# Substitutions in a minibinder against a ribonuclease HI family protein

The starting design is a 75-residue minibinder that lays its first helix and first strand against a ribonuclease HI family protein from a Chloroflexota bacterium. All the structures and binding outcomes here come from computation, not from measurement.

Target sequence: MPEPEPAPPPAPSRLHRRILIYTDGAARGNPGPAGLGAILRDVETGEILAELATYLGVRTNNVAEWRAVEAALDEALRLGASHVDLRMDSELVARQIAGIYRVKHPDLKPIHARVMTQLASLGGYTVGHVPRELNKEADRLSNVAID

Starting design: DAEDDADRVRAAELAQDRGIELLLSSDEPFTLTIEIEQIKVDGERAFYVTVRLNGRPLFFLVRAKDGELSLEQRQ

The binder's strand extends the target's sheet, with L32, I34 and I36 making backbone hydrogen bonds to target V127, Y125 and G123. Alongside it, binder R8 and Q16 reach from the helix to backbone at the ends of two target helices. Binder F30, in the loop before the strand, rests on a patch around target A98 and I100.

## L32I

Binder L32 pairs with the backbone of target V127, and its side chain lies against A98 and V127. Changing it to isoleucine brings a large predicted loss. The backbone pairing and A98 contact survive, and binder I20 picks up target G99, but the packing on V127 is gone. Branching nearer the backbone probably gives the wrong shape to span both residues.

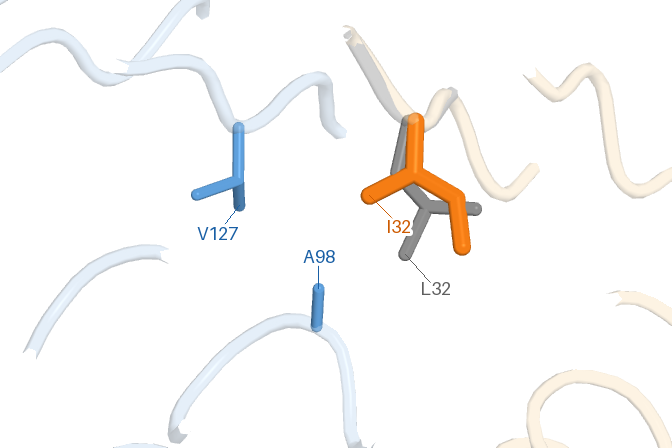
L32I beside target A98 and V127, with the old side chain gray, the new one orange and target residues blue. These views use one predicted model apiece and draw its polar contacts as dashes; a bond that most other predictions lack is treated as absent in the text.

## T31E, I36V and R45T

In the binder, loop residue T31 grazes target T126 and V127, I36 sits against A120, and R45, on the second strand, has no lasting contact. The triple variant is predicted to bind far worse. E31 forms a salt bridge with target R87 and leans on T126, and binder F30 gains G128, but neither V36 nor binder R8 packs against A120. Uncovering that alanine may contribute, though the substitutions cannot be separated here.

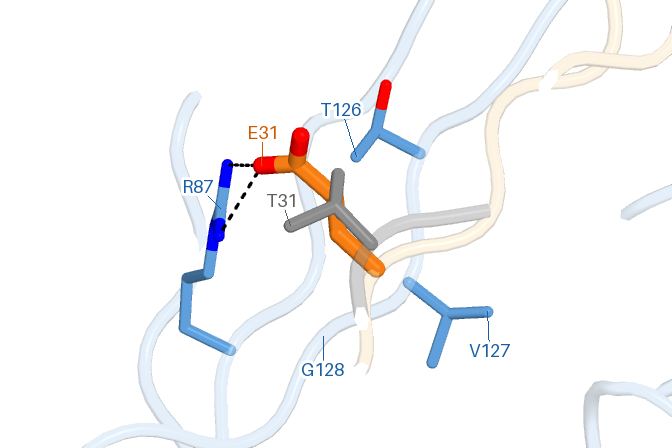
T31E with target R87, T126, V127 and G128.

## D4V, I20V and I36T

This variant replaces helix residues D4, which has no steady partner, and I20, which touches target I100, together with I36 over target A120. It is a poorer predicted binder. V4 finds target T117 and S121, but V20 only brushes A98 and I100, and T36 keeps just its backbone bond to G123. The added contact apparently cannot repay the shortening of two isoleucines.

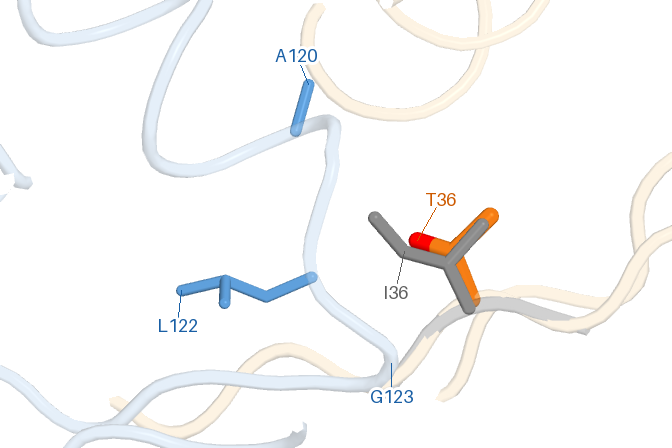
I36T with target A120, L122 and G123.

## F30Y, T33W and E35T

Binder F30 nestles among target A94, R95, A98 and I100, while strand residues T33 and E35 hydrogen-bond to target T126 and H83. With all three replaced, the modelled interface deteriorates sharply. The binder can no longer be placed reliably, so there are no new contacts to read. A hydroxyl in a tight patch, a bulky tryptophan or the lost reach of the glutamate could each matter.

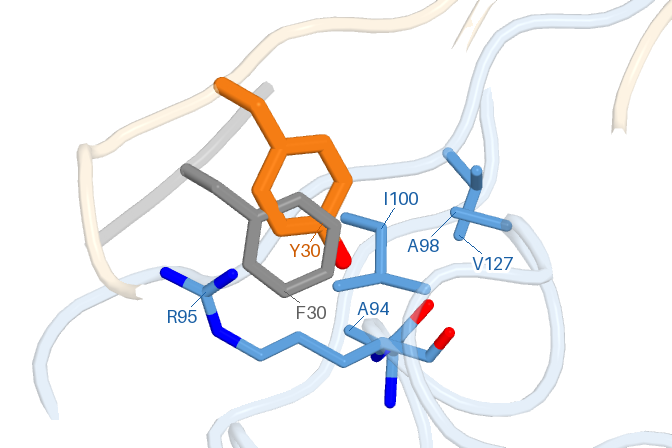
F30Y with target A94, R95, A98, I100 and V127.

## R8K

R8, on the binder's helix, hydrogen-bonds to the backbone of target A120 and L122 and rests against A120. Lysine keeps the charge, and the substitution is expected to hurt. K8 makes the same contacts, so they do not explain the difference. Arginine's broad, flat guanidinium may simply suit the carbonyls at a helix end better than a single amine does.

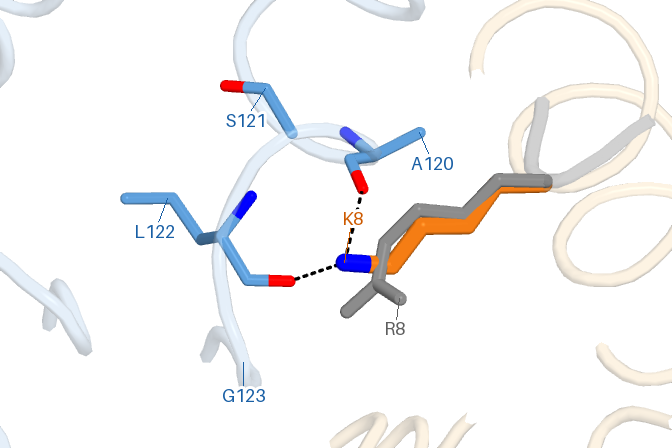
R8K with target A120, S121, L122 and G123.

## E44L

Binder E44 lies on the second strand and makes no persistent contact with the target. Leucine here gives a better predicted binder, and E44L enters the parent sequence. L44 does not engage the target either, so any explanation is indirect: leucine favors strands more than glutamate does and might steady the binder's own sheet.

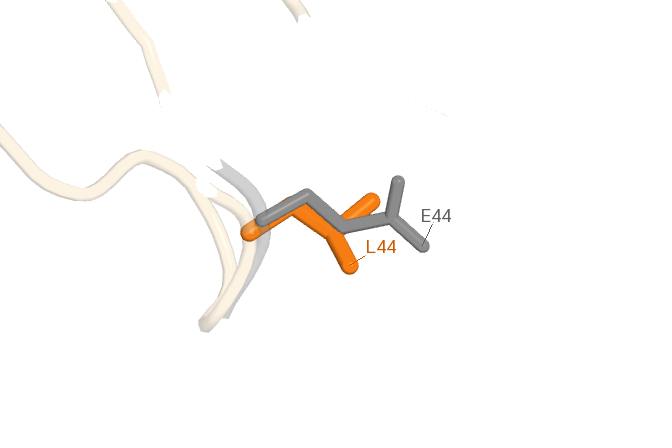
E44L, with no target residue near enough to be drawn.

## T31E on the E44L parent

Binder T31, in light contact with target T126 and V127, now becomes glutamate on its own. The result is a predicted loss. E31 again bridges to target R87 and lies against T126, so the contacts alone would suggest otherwise. An exposed ion pair may return too little to cover the cost of desolvating and ordering its side chains.

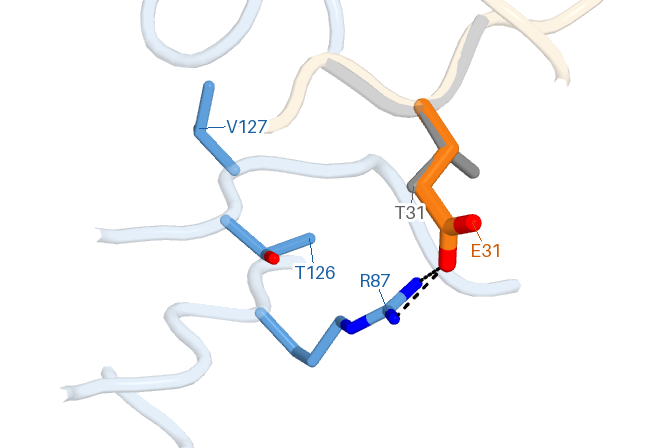
T31E with target R87, T126 and V127.

## Q16H, F30Y and T33I

Binder Q16 hydrogen-bonds to target Y125 and the backbone of I97 and A98, and also packs against A98. It changes here along with F30, on the patch around target I100, and T33, the partner of target T126. The variant is a much poorer predicted binder, with no dependable placement. Histidine may not reproduce the amide's geometry, and isoleucine has no hydroxyl to offer, but the tyrosine is just as suspect.

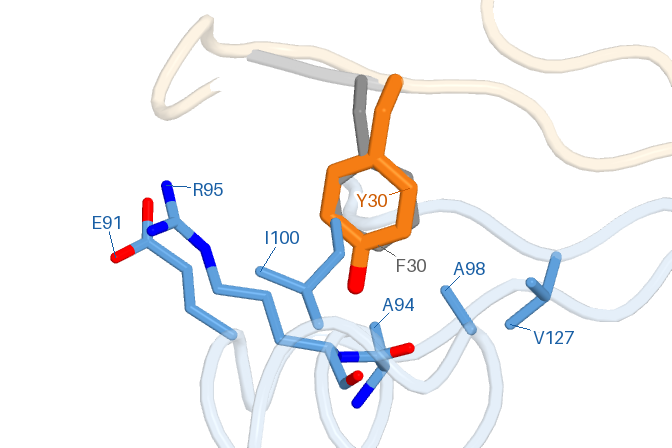
F30Y with target E91, A94, R95, A98, I100 and V127.

## L32K

Lysine replaces the binder leucine that covers target A98 and V127. The predicted loss is large, and no trustworthy bound arrangement emerges. Burying a charge between nonpolar side chains is probably costly. Since isoleucine also fares badly, this site seems to select for leucine's shape as well as its hydrophobicity.

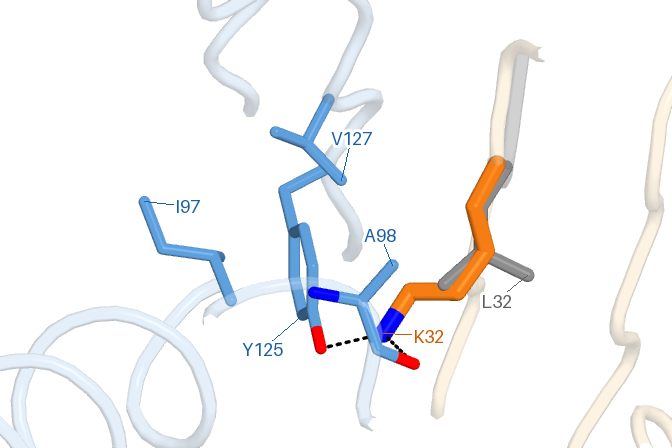
L32K with target I97, A98, Y125 and V127.

## I34V

Binder I34, in the middle of the paired strand, meets target Y125 through both backbone and side chain. Trimmed to valine, it is predicted to bind better, and I34V joins E44L in the parent sequence. V34 keeps both interactions, leaving no obvious cause. Perhaps the smaller side chain lets the strand settle more comfortably against the tyrosine.

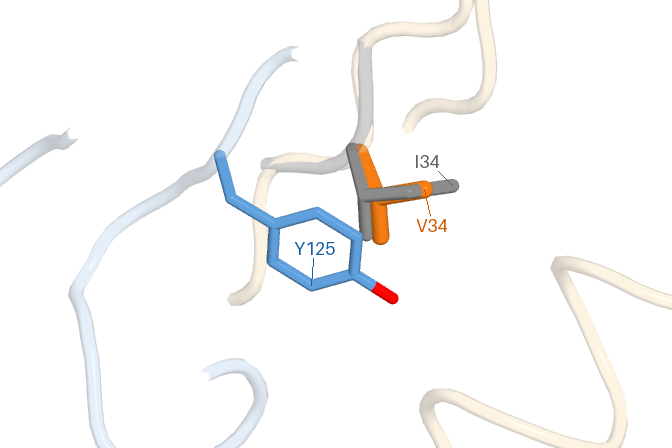
I34V beside target Y125, with the old binder laid onto the new pose.

## L24F, S26G and L71I

Binder L24 touches target I100 from the loop, whereas nearby S26 and fourth-strand L71 have no stable target contacts. With these three substitutions the modelled interface improves, and all are carried forward. F24 stays on I100, G26 just reaches target R95, and I71 makes no steady contact. The ring may cover I100 more fully, or glycine may ease the turn of the loop, but no one change can take the credit.

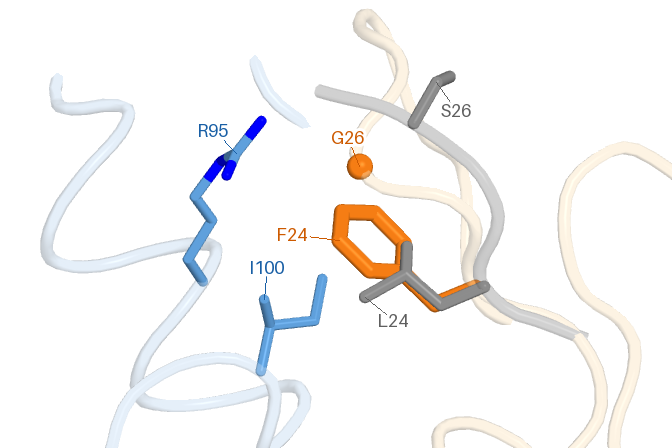
L24F and S26G with target R95 and I100.

## I36T

Binder I36, which lies on target A120 and pairs with G123, becomes threonine with no accompanying change. This variant is predicted to bind worse. The backbone bond holds and binder D27 gains a backbone hydrogen bond to target R95, but T36 does not pack on A120. Valine lost the same contact earlier, which suggests that isoleucine's nonpolar reach is what counts.

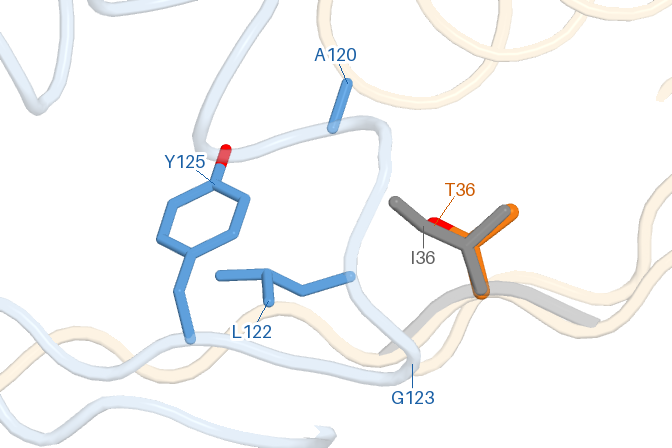
I36T with target A120, L122, G123 and Y125.

## Q16E, F30Y and T33D

Acidic residues replace binder Q16, bonded to target I97, A98 and Y125, and T33, bonded to T126, while F30 gains a hydroxyl at the patch around I100. The combination is expected to hurt badly, and the binder's position becomes uncertain. A charged glutamate cannot donate hydrogen bonds to backbone carbonyls as glutamine can, which is one plausible cause. F30Y is common to three heavy predicted losses, but never appears alone.

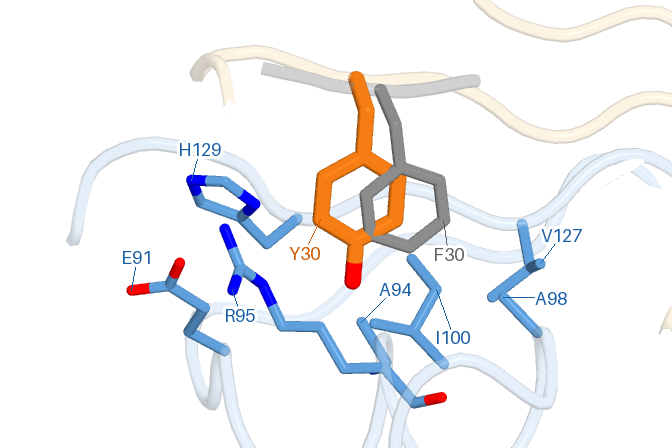
F30Y with target E91, A94, R95, A98, I100, V127 and H129.

## A12I, T31E and L58A

Binder A12 skims target A120 and Y125 from the helix, T31 lightly touches T126 and V127, and third-strand L58 has no regular target partner. Replacing them leaves predicted binding about the same, and the parent sequence stays. I12 packs against A120 and Y125, E31 engages R87 and T126, and binder E35 regains its hydrogen bond to H83. Meanwhile, binder E13 and I36 lose their packing on target M116 and A120, respectively, so gains and losses may cancel.

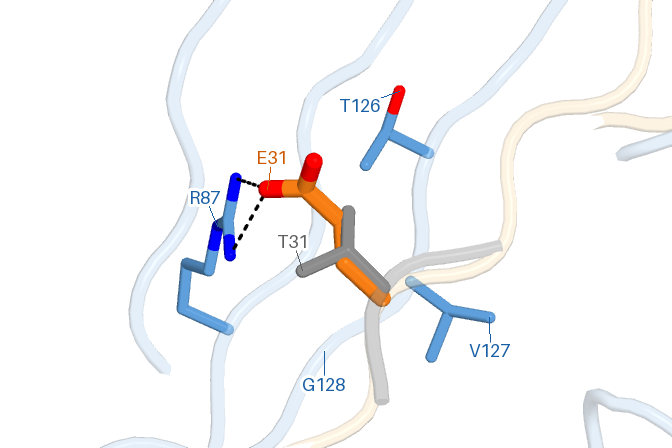
T31E near target R87, T126, V127 and G128.

## S25R

Binder S25 sits in the loop without a sustained target contact. Arginine here makes no appreciable difference to predicted binding and is not kept. R25 finds no partner either, presumably because it faces solvent.

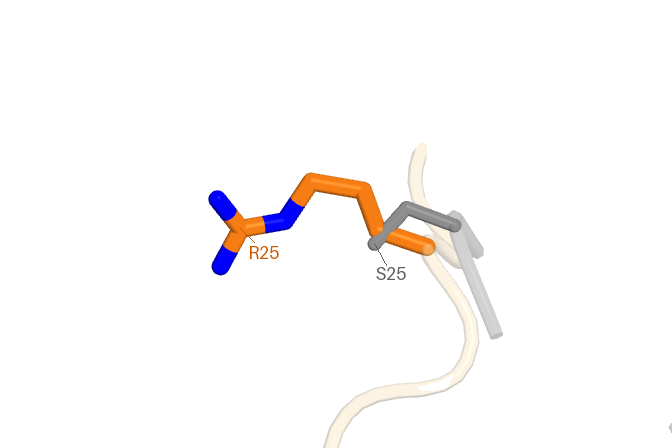
S25R, with no target residue close enough to show.

## T31E on the parent carrying F24 and G26

Glutamate alone again replaces binder T31, at the fringe of target T126 and V127, now with the altered loop and V34 in place. Predicted binding is essentially unchanged, and threonine stays. E31 packs against target R87 and T126 and forms its salt bridge with R87. That pairing seems at best to pay for itself, with the balance depending on the surrounding sequence.

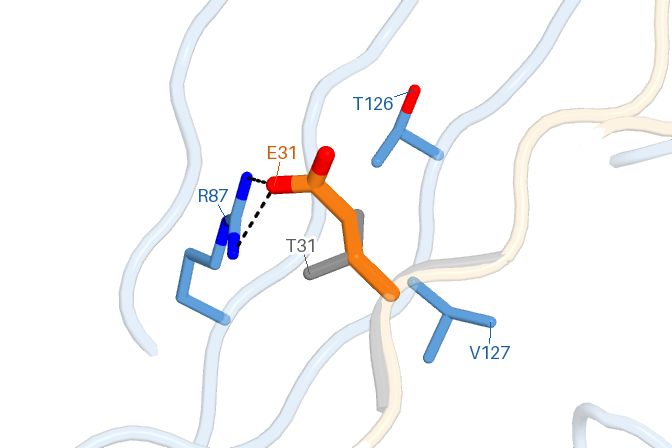
T31E near target R87, T126 and V127.

## The design with L24F, S26G, I34V, E44L and L71I

The best design carries these five substitutions. It is a far better predicted binder than the start, and its interface is modelled with confidence.

Final design: DAEDDADRVRAAELAQDRGIELLFSGDEPFTLTVEIEQIKVDGLRAFYVTVRLNGRPLFFLVRAKDGELSIEQRQ

The strand pairing and the hydrogen bonds from binder R8 and Q16 persist. Compared with the start, binder E13 adds packing on target M116, and E28 forms a salt bridge with R95, although it lies near the like-charged target E91. Binder E35 no longer holds target H83.

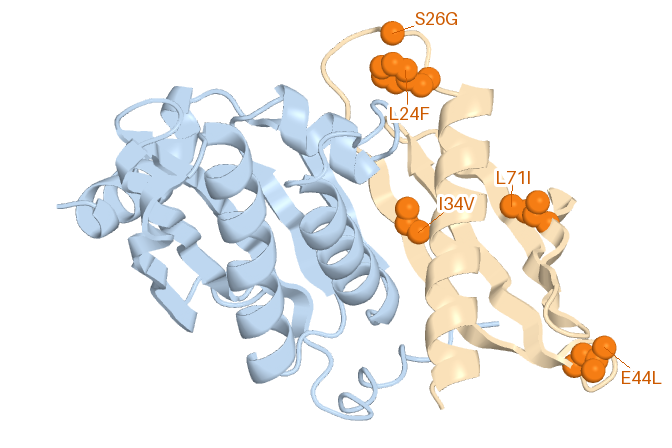
The whole final complex, with the target pale blue, the binder pale orange and side chains that differ from the start as orange spheres.

## What this target wants from a binder

The predictions favor a strand paired with target G123, Y125 and V127 and carrying closely sized nonpolar side chains: leucine at binder position 32, valine at 34 and isoleucine at 36. From the helix they favor arginine over lysine at 8, and the best design keeps glutamine at 16, both donating hydrogen bonds to target backbone. It also covers the patch around target I100 with binder I20, F24 and F30, and retains T33 opposite target T126. Support for those four residues and Q16 comes only from combined substitutions.

The predictions argue against a charge or a β-branch at binder position 32, a shorter side chain at 36, and tyrosine at 30 combined with changes to the hydrogen-bonding residues. A salt bridge from position 31 to target R87 brings no predicted gain. What they favor instead is keeping the existing contacts and refining the fit around them, including at positions such as 44 that have no steady contact with the target.